Fitting a helical minibinder to a MarR family regulator

The site on this MarR family winged helix-turn-helix transcriptional regulator from Fodinicola poses a mixed chemical problem. Its helices and loops present hydrophobic side chains, glycines that leave the backbone exposed, and several positive charges. A binder must cover the greasy parts without stranding the polar groups among them.

The target sequence is: MSVVIEPSTNRDLILGWGAVIGGFSRTSQQLMAQLTDELGYPAGWFEILMRLLWTGDERGIPMTTLAREVSLTSGGFTKIADRMVDAGLMTRTTCASDRRKTYAQLTPTGREVAERAERVHAEGLKQYVVDVLGTEDTATLVRIMGILRDTHGC

The starting binder, a helical protein of 92 residues, is: SEEKEEVEEELRDFIEMYRFFKKIKKQMDNPSAEPLSDEELEEMERLFSKHFGLPFESNEELKEYAENNFNFYYQMVTLKVHFLIILLQILQ

Predicted starting complex, target first:
Amino acid sequence: MSVVIEPSTNRDLILGWGAVIGGFSRTSQQLMAQLTDELGYPAGWFEILMRLLWTGDERGIPMTTLAREVSLTSGGFTKIADRMVDAGLMTRTTCASDRRKTYAQLTPTGREVAERAERVHAEGLKQYVVDVLGTEDTATLVRIMGILRDTHGC
Amino acid sequence: SEEKEEVEEELRDFIEMYRFFKKIKKQMDNPSAEPLSDEELEEMERLFSKHFGLPFESNEELKEYAENNFNFYYQMVTLKVHFLIILLQILQ
Repeated sequence: MSVVIEPSTNRDLILGWGAVIGGFSRTSQQLMAQLTDELGYPAGWFEILMRLLWTGDERGIPMTTLAREVSLTSGGFTKIADRMVDAGLMTRTTCASDRRKTYAQLTPTGREVAERAERVHAEGLKQYVVDVLGTEDTATLVRIMGILRDTHGC
Repeated sequence: SEEKEEVEEELRDFIEMYRFFKKIKKQMDNPSAEPLSDEELEEMERLFSKHFGLPFESNEELKEYAENNFNFYYQMVTLKVHFLIILLQILQ
């Protein structure tokens, strides 16, 4: 179908999506900047820290599983994991009952850092999202973006 | 037009950043891969400052930042390239 005479409607849709991209990108930059400033560690380690903090498994998370969950290649993940170990936040241990598996766990220091990162990020989300949009619009945003994520996932 | 030229410049910038992150990934996965030149790192410092407001004191600081925050920037840069390509098409 070719409708050359409808550019304003198509343009409005495209520009509107551009606003969504811009809003996400700029807000995410502020959140990353705040984590970087308050945490003392790279903000990009945040997702790894949270997954290790929130896991219900006392053994931690298998290294291969964690790499997959944070969408890194095994080589790229190993490099970041080495840095986190060198920083004293994470350990790798071989499971006694399954020696083929190496688990990543937070150290006591790593747990304290992860708990602080959680609080800092939650405060950032309040400041840069909730205070700007209000609670009602924030709730709507979370719901509608969830619909898009679920519709186009899998 | 002036609007079209601005989009073209931004697209060139983001394509260059996309290429940079592909090289970062390649080096993270294979240390024997061709290293980024000082000129490439200096250009990326300029683009990071221009588009993200991020100053760096050295090429090594920039490289480590890009590695540590790879997923965020690669995803964001890729989305931006996609959008700018589409936007340029409607400005034709």

All structures and binding effects described here, however plausible, are computed predictions and have not been measured. Each mutant is compared with the template, the best design up to that point.

The first mutant has histidine in place of the binder's Asn68, aspartate in place of Tyr73 and isoleucine in place of Phe83. Predicted affinity decreases sharply, and no reliable binding mode emerges. In the template, these third-helix residues touch separate patches: Asn68 hydrogen-bonds to the target's Trp45 and Arg83, Tyr73 grazes its Met32, and Phe83 lies against its Gly18 and Ile21. Any of the three changes could be responsible.

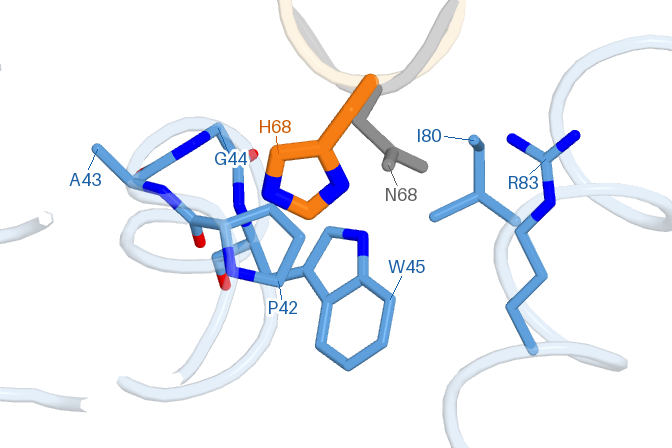
Histidine in place of Asn68, laid onto the template's pose near target Pro42, Trp45 and Arg83, with the old side chain gray, the new one orange and the target blue. Throughout, dashed lines are the polar contacts of just the one model drawn; only those that persist from model to model count as bonds in the text.

With glutamine in place of Lys25, in the binder's first helix, predicted affinity increases. The lysine only brushes the target's Thr73, whereas glutamine settles against it, although binder Met28 loses touch with target Ile80. A neutral amide probably suits this hydroxyl-bearing loop residue, and shedding a positive charge may help near the target's Lys79. This mutant becomes the template.

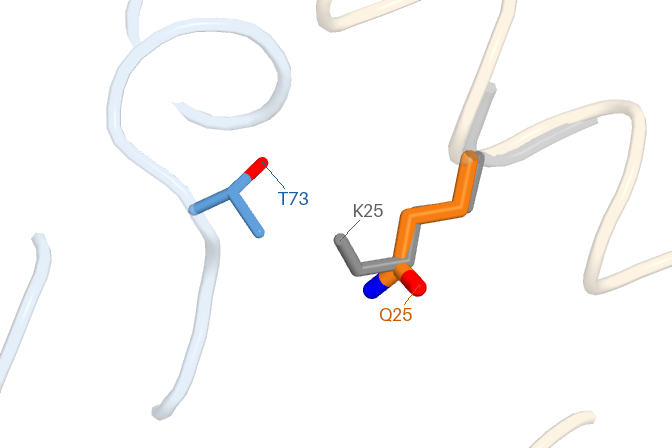
Glutamine in place of Lys25, beside target Thr73.

Glutamate in place of Ile15, also in the first helix, leaves the score essentially unchanged. Neither side chain keeps a contact with the target, and small gains and losses elsewhere on the interface bring no net benefit. The template keeps its isoleucine.

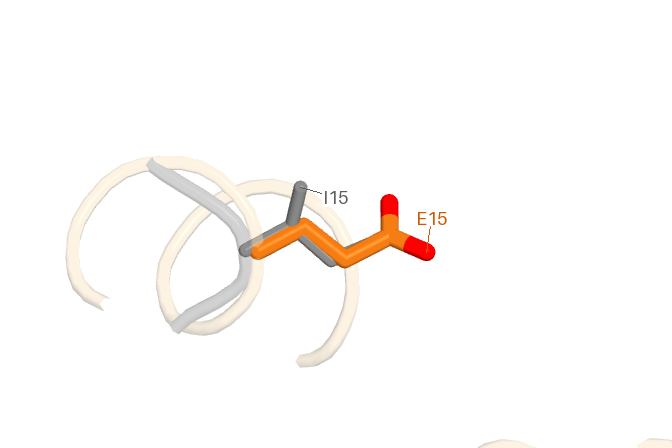
Glutamate in place of Ile15, with no target residue close enough to draw.

Next comes glycine in place of the binder's Asn69, which is far inferior by the score. No dependable pose remains. The asparagine rests on the target's Met32 and hydrogen-bonds to the backbone of its Gly44. Glycine has no side chain for either job and may also loosen the third helix. Since this change stands alone, it shows directly how much the modelled complex depends on position 69.

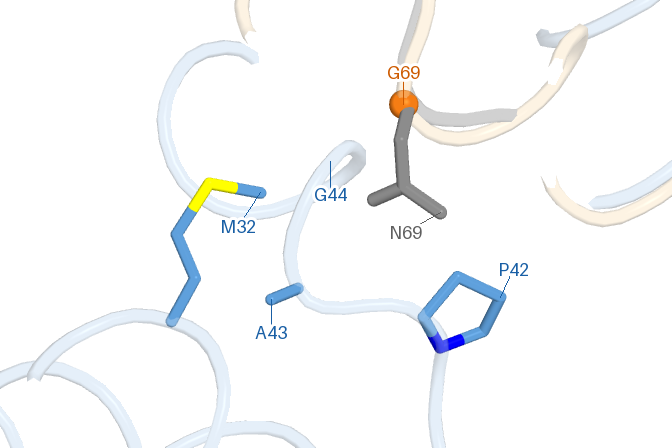
Glycine in place of Asn69, near target Met32 and Gly44.

Threonine in place of the binder's Met28, with tryptophans in place of Asn68 and Ile90, causes a large decrease in predicted affinity. The binder's placement becomes uncertain. In the template, Met28 covers the target's Gly76 and Lys79, and Ile90 meets its Arg11 and Ile14. An indole at 68 could well crowd the polar niche by target Trp45 and Arg83, but the three effects cannot be separated.

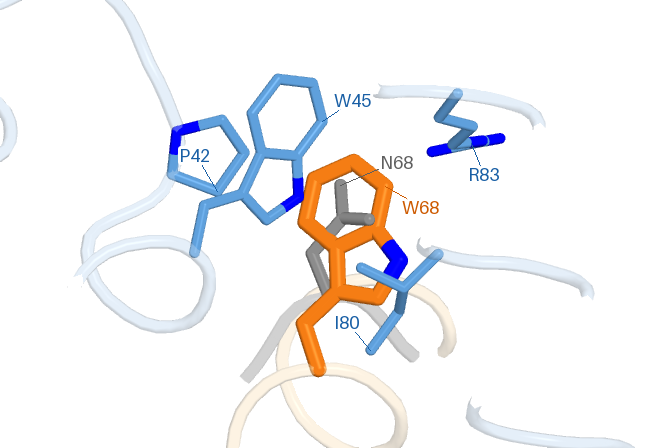
Tryptophan in place of Asn68, among target Pro42, Trp45, Ile80 and Arg83.

A mutant with tryptophan in place of Phe70 and leucine in place of Ile86, both in the third helix, scores about level with the template. The larger ring lies against the target's Leu72, which phenylalanine hardly reaches. However, binder Asn71 loses that same leucine, and Leu86 gives up the contact with target Ile14, which binder Phe83 picks up. Contacts seem merely to be redistributed, and neither change is kept.

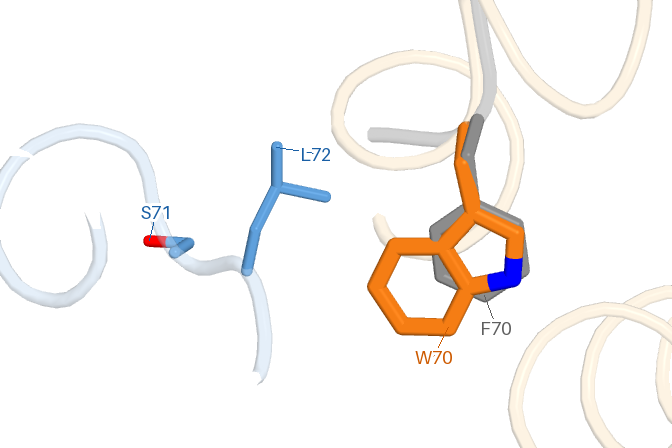
Tryptophan in place of Phe70, beside target Ser71 and Leu72.

Predicted affinity decreases steeply with glutamine in place of the binder's Asp29 and arginine in place of Asn69. The complex has no trustworthy arrangement. Asp29 normally hydrogen-bonds to the target's Thr73, and Asn69 to the backbone of its Gly44, so two polar links are disturbed together. Arginine may be too long for the latter, though its share of the loss is unknown.

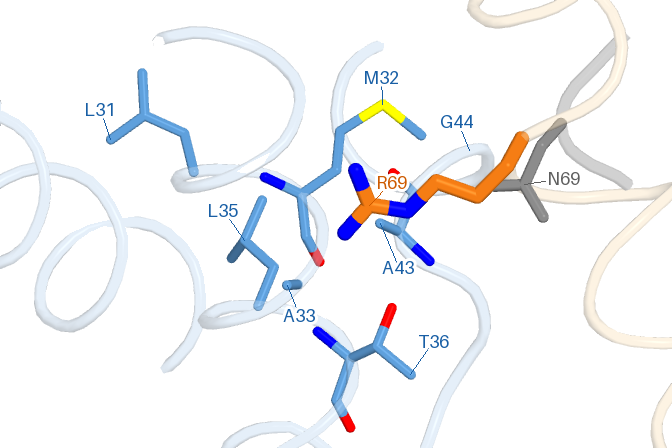
Arginine in place of Asn69, laid onto the template's pose near target Met32, Ala43 and Gly44.

Aspartate in place of the binder's Asn68 makes no appreciable difference to predicted affinity. It keeps the contact with the target's Pro42 and the hydrogen bond to Trp45, while the hydrogen bond to Arg83 becomes a salt bridge. The two side chains are nearly the same shape, and the cost of desolvating a carboxylate may cancel the gain from pairing it. Asparagine stays.

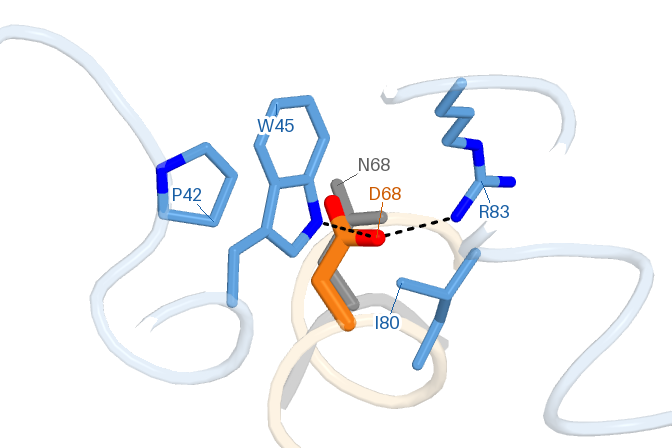
Aspartate in place of Asn68, facing target Pro42, Trp45 and Arg83.

Alanine in place of Asn71 and serine in place of Tyr74, both in the third helix, give a mutant that is superior by the score. Asn71 hydrogen-bonds to the backbone of the target's Val70 and touches Leu72, whereas alanine only skims that stretch. Position 74 has no lasting contact in either form. Binder Phe70 now rests on target Leu72, so smaller neighbours may let the ring settle, but neither change can be credited alone. Both enter the template.

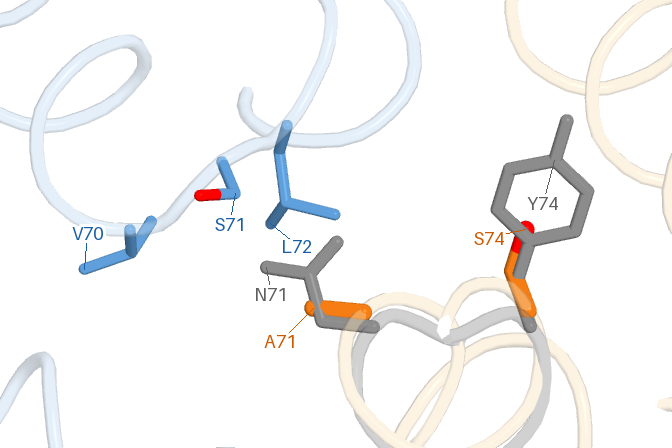
Alanine in place of Asn71 and serine in place of Tyr74, with target Val70, Ser71 and Leu72.

With isoleucine in place of Phe20, in the first helix, predicted affinity decreases. Neither residue holds a contact with the target, so the interface offers no explanation. The ring may support the binder's own fold, and it is retained.

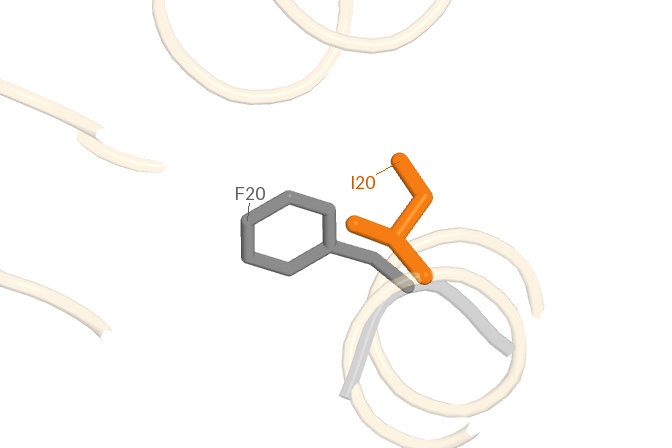
Isoleucine in place of Phe20, with no target residue within drawing range.

Leucine in place of the binder's Phe52, alanine in place of Asn69 and phenylalanine in place of Ile86 make a mutant far inferior by the score. Leu52, in the second helix, gains a backbone hydrogen bond to the target's Gln29, but Phe86 loses target Ile14, and Ala69 scarcely reaches target Met32 and Gly44. Given the glycine result, the missing amide at 69 is the likeliest cause, though it is not isolated here.

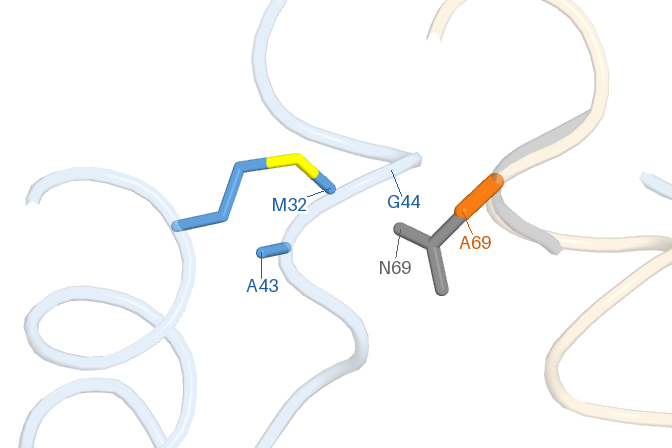
Alanine in place of Asn69, near target Met32, Ala43 and Gly44.

Predicted affinity decreases with threonine in place of the binder's Phe72 and phenylalanine in place of Tyr73. The ring at 72 spreads over the target's Ser28, Gln29 and Met32, of which threonine reaches only Met32. Phe73 also leans on that methionine, apparently without making up for the lost coverage. The template stands.

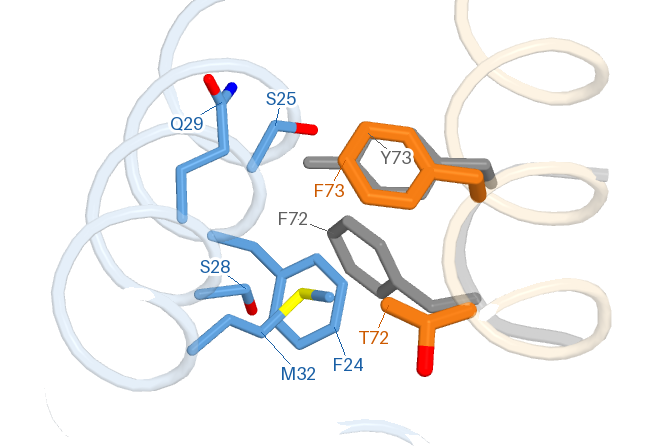
Threonine in place of Phe72 and phenylalanine in place of Tyr73, opposite target Ser28, Gln29 and Met32.

Another mutant carries alanine in place of the binder's Glu45, tryptophan in place of Tyr73 and alanine in place of Ile86. Its predicted affinity increases. Tryptophan lies against the target's Gln29, which tyrosine only grazes, and Ala86 still touches target Ile14 despite its size. Position 45, in the second helix, has no persistent contact. The broader ring is a plausible source of the gain, though the alanines may contribute, and all three are carried forward.

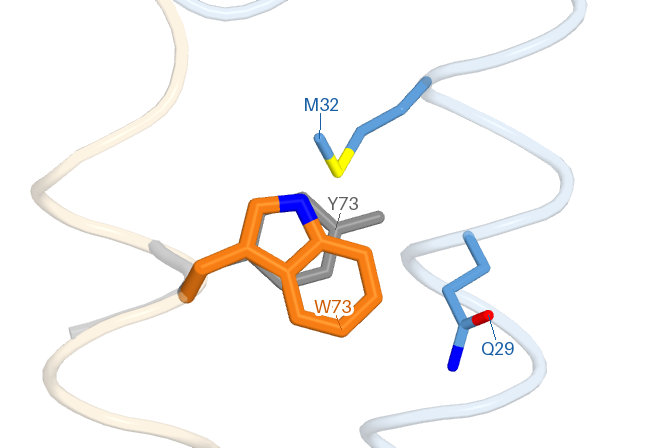
Tryptophan in place of Tyr73, beside target Gln29 and Met32.

Leucine in place of the binder's Phe72 is inferior by the score. It keeps the target's Met32 and finds Phe24, but lets go of Ser28 and Gln29. As with threonine, the coverage shifts away from those two residues, suggesting that a flat ring fits this helix face better than a branched side chain. Phenylalanine remains.

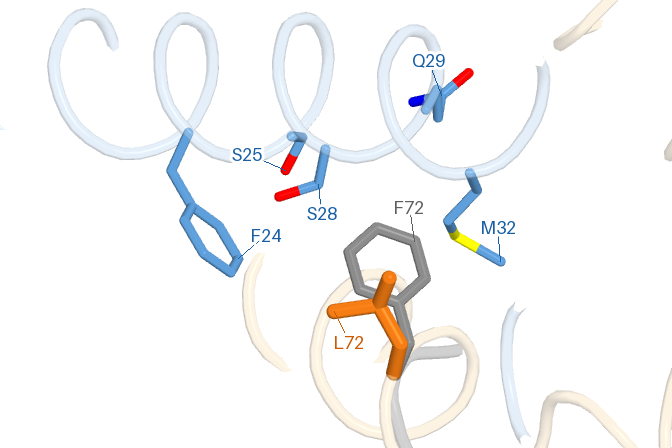
Leucine in place of Phe72, near target Phe24, Ser28, Gln29 and Met32.

With tryptophan in place of Phe83 and valine in place of Ile90, late in the third helix, predicted affinity increases. Phe83 covers the target's Ile14 and Gly18. Tryptophan extends this to Leu15 and Ile21 and hydrogen-bonds to the backbone of Ile14. Valine preserves the contacts with target Arg11 and Ile14, and binder Leu87 now joins in on Ile14. The hollow left by the glycine probably suits an indole, although the two changes are not tested apart. Both are kept.

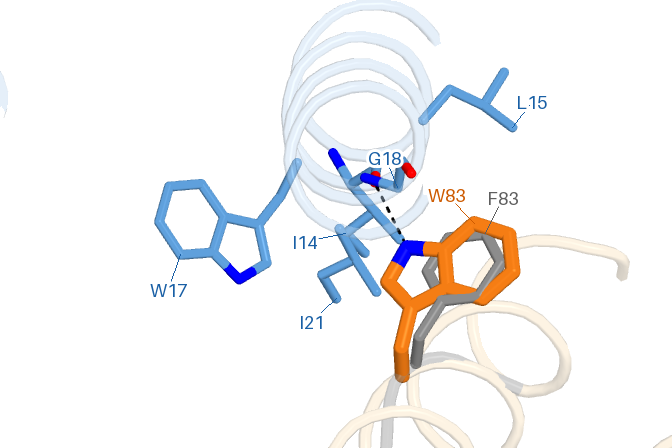
Tryptophan in place of Phe83, against target Ile14, Leu15, Gly18 and Ile21.

This last template is the best design overall, far superior to the start by the score, and its interface is predicted with confidence. Its sequence is: SEEKEEVEEELRDFIEMYRFFKKIQKQMDNPSAEPLSDEELEEMARLFSKHFGLPFESNEELKEYAENNFAFWSQMVTLKVHWLIALLQVLQ

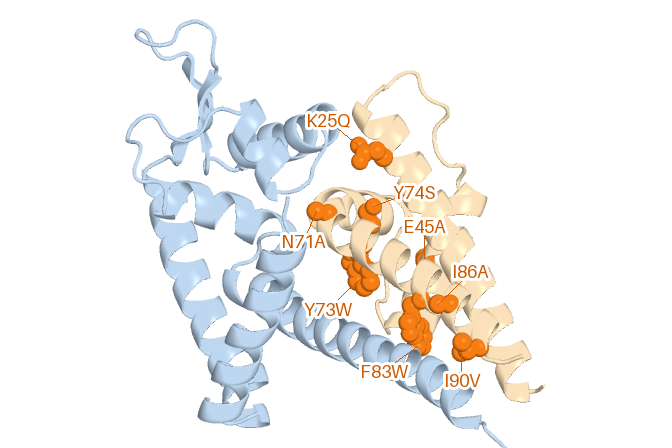
The final complex, with the target pale blue, the binder pale orange and the side chains that differ from the start as orange spheres.

The predictions favor a binder whose third helix combines short polar anchors with broad rings. They favor asparagine at 69 for the backbone of target Gly44, asparagine or aspartate at 68 for target Trp45 and Arg83, and phenylalanine at 72 across target Ser28, Gln29 and Met32. Tryptophans at 73 and 83, and small residues at 71, 74, 86 and 90, are favored as parts of combinations. In the first helix, glutamine at 25 is preferred to lysine beside target Thr73. Binder Asp29 also bonds to that threonine, and Glu67 pairs with target Lys79 and Arg83, though neither is tested alone.

The changes to avoid are removing the amide at 69, shrinking the ring at 72 and, less certainly, adding bulk at 68. The predictions also favor keeping the binder's Phe20, even though it makes no lasting contact with the target.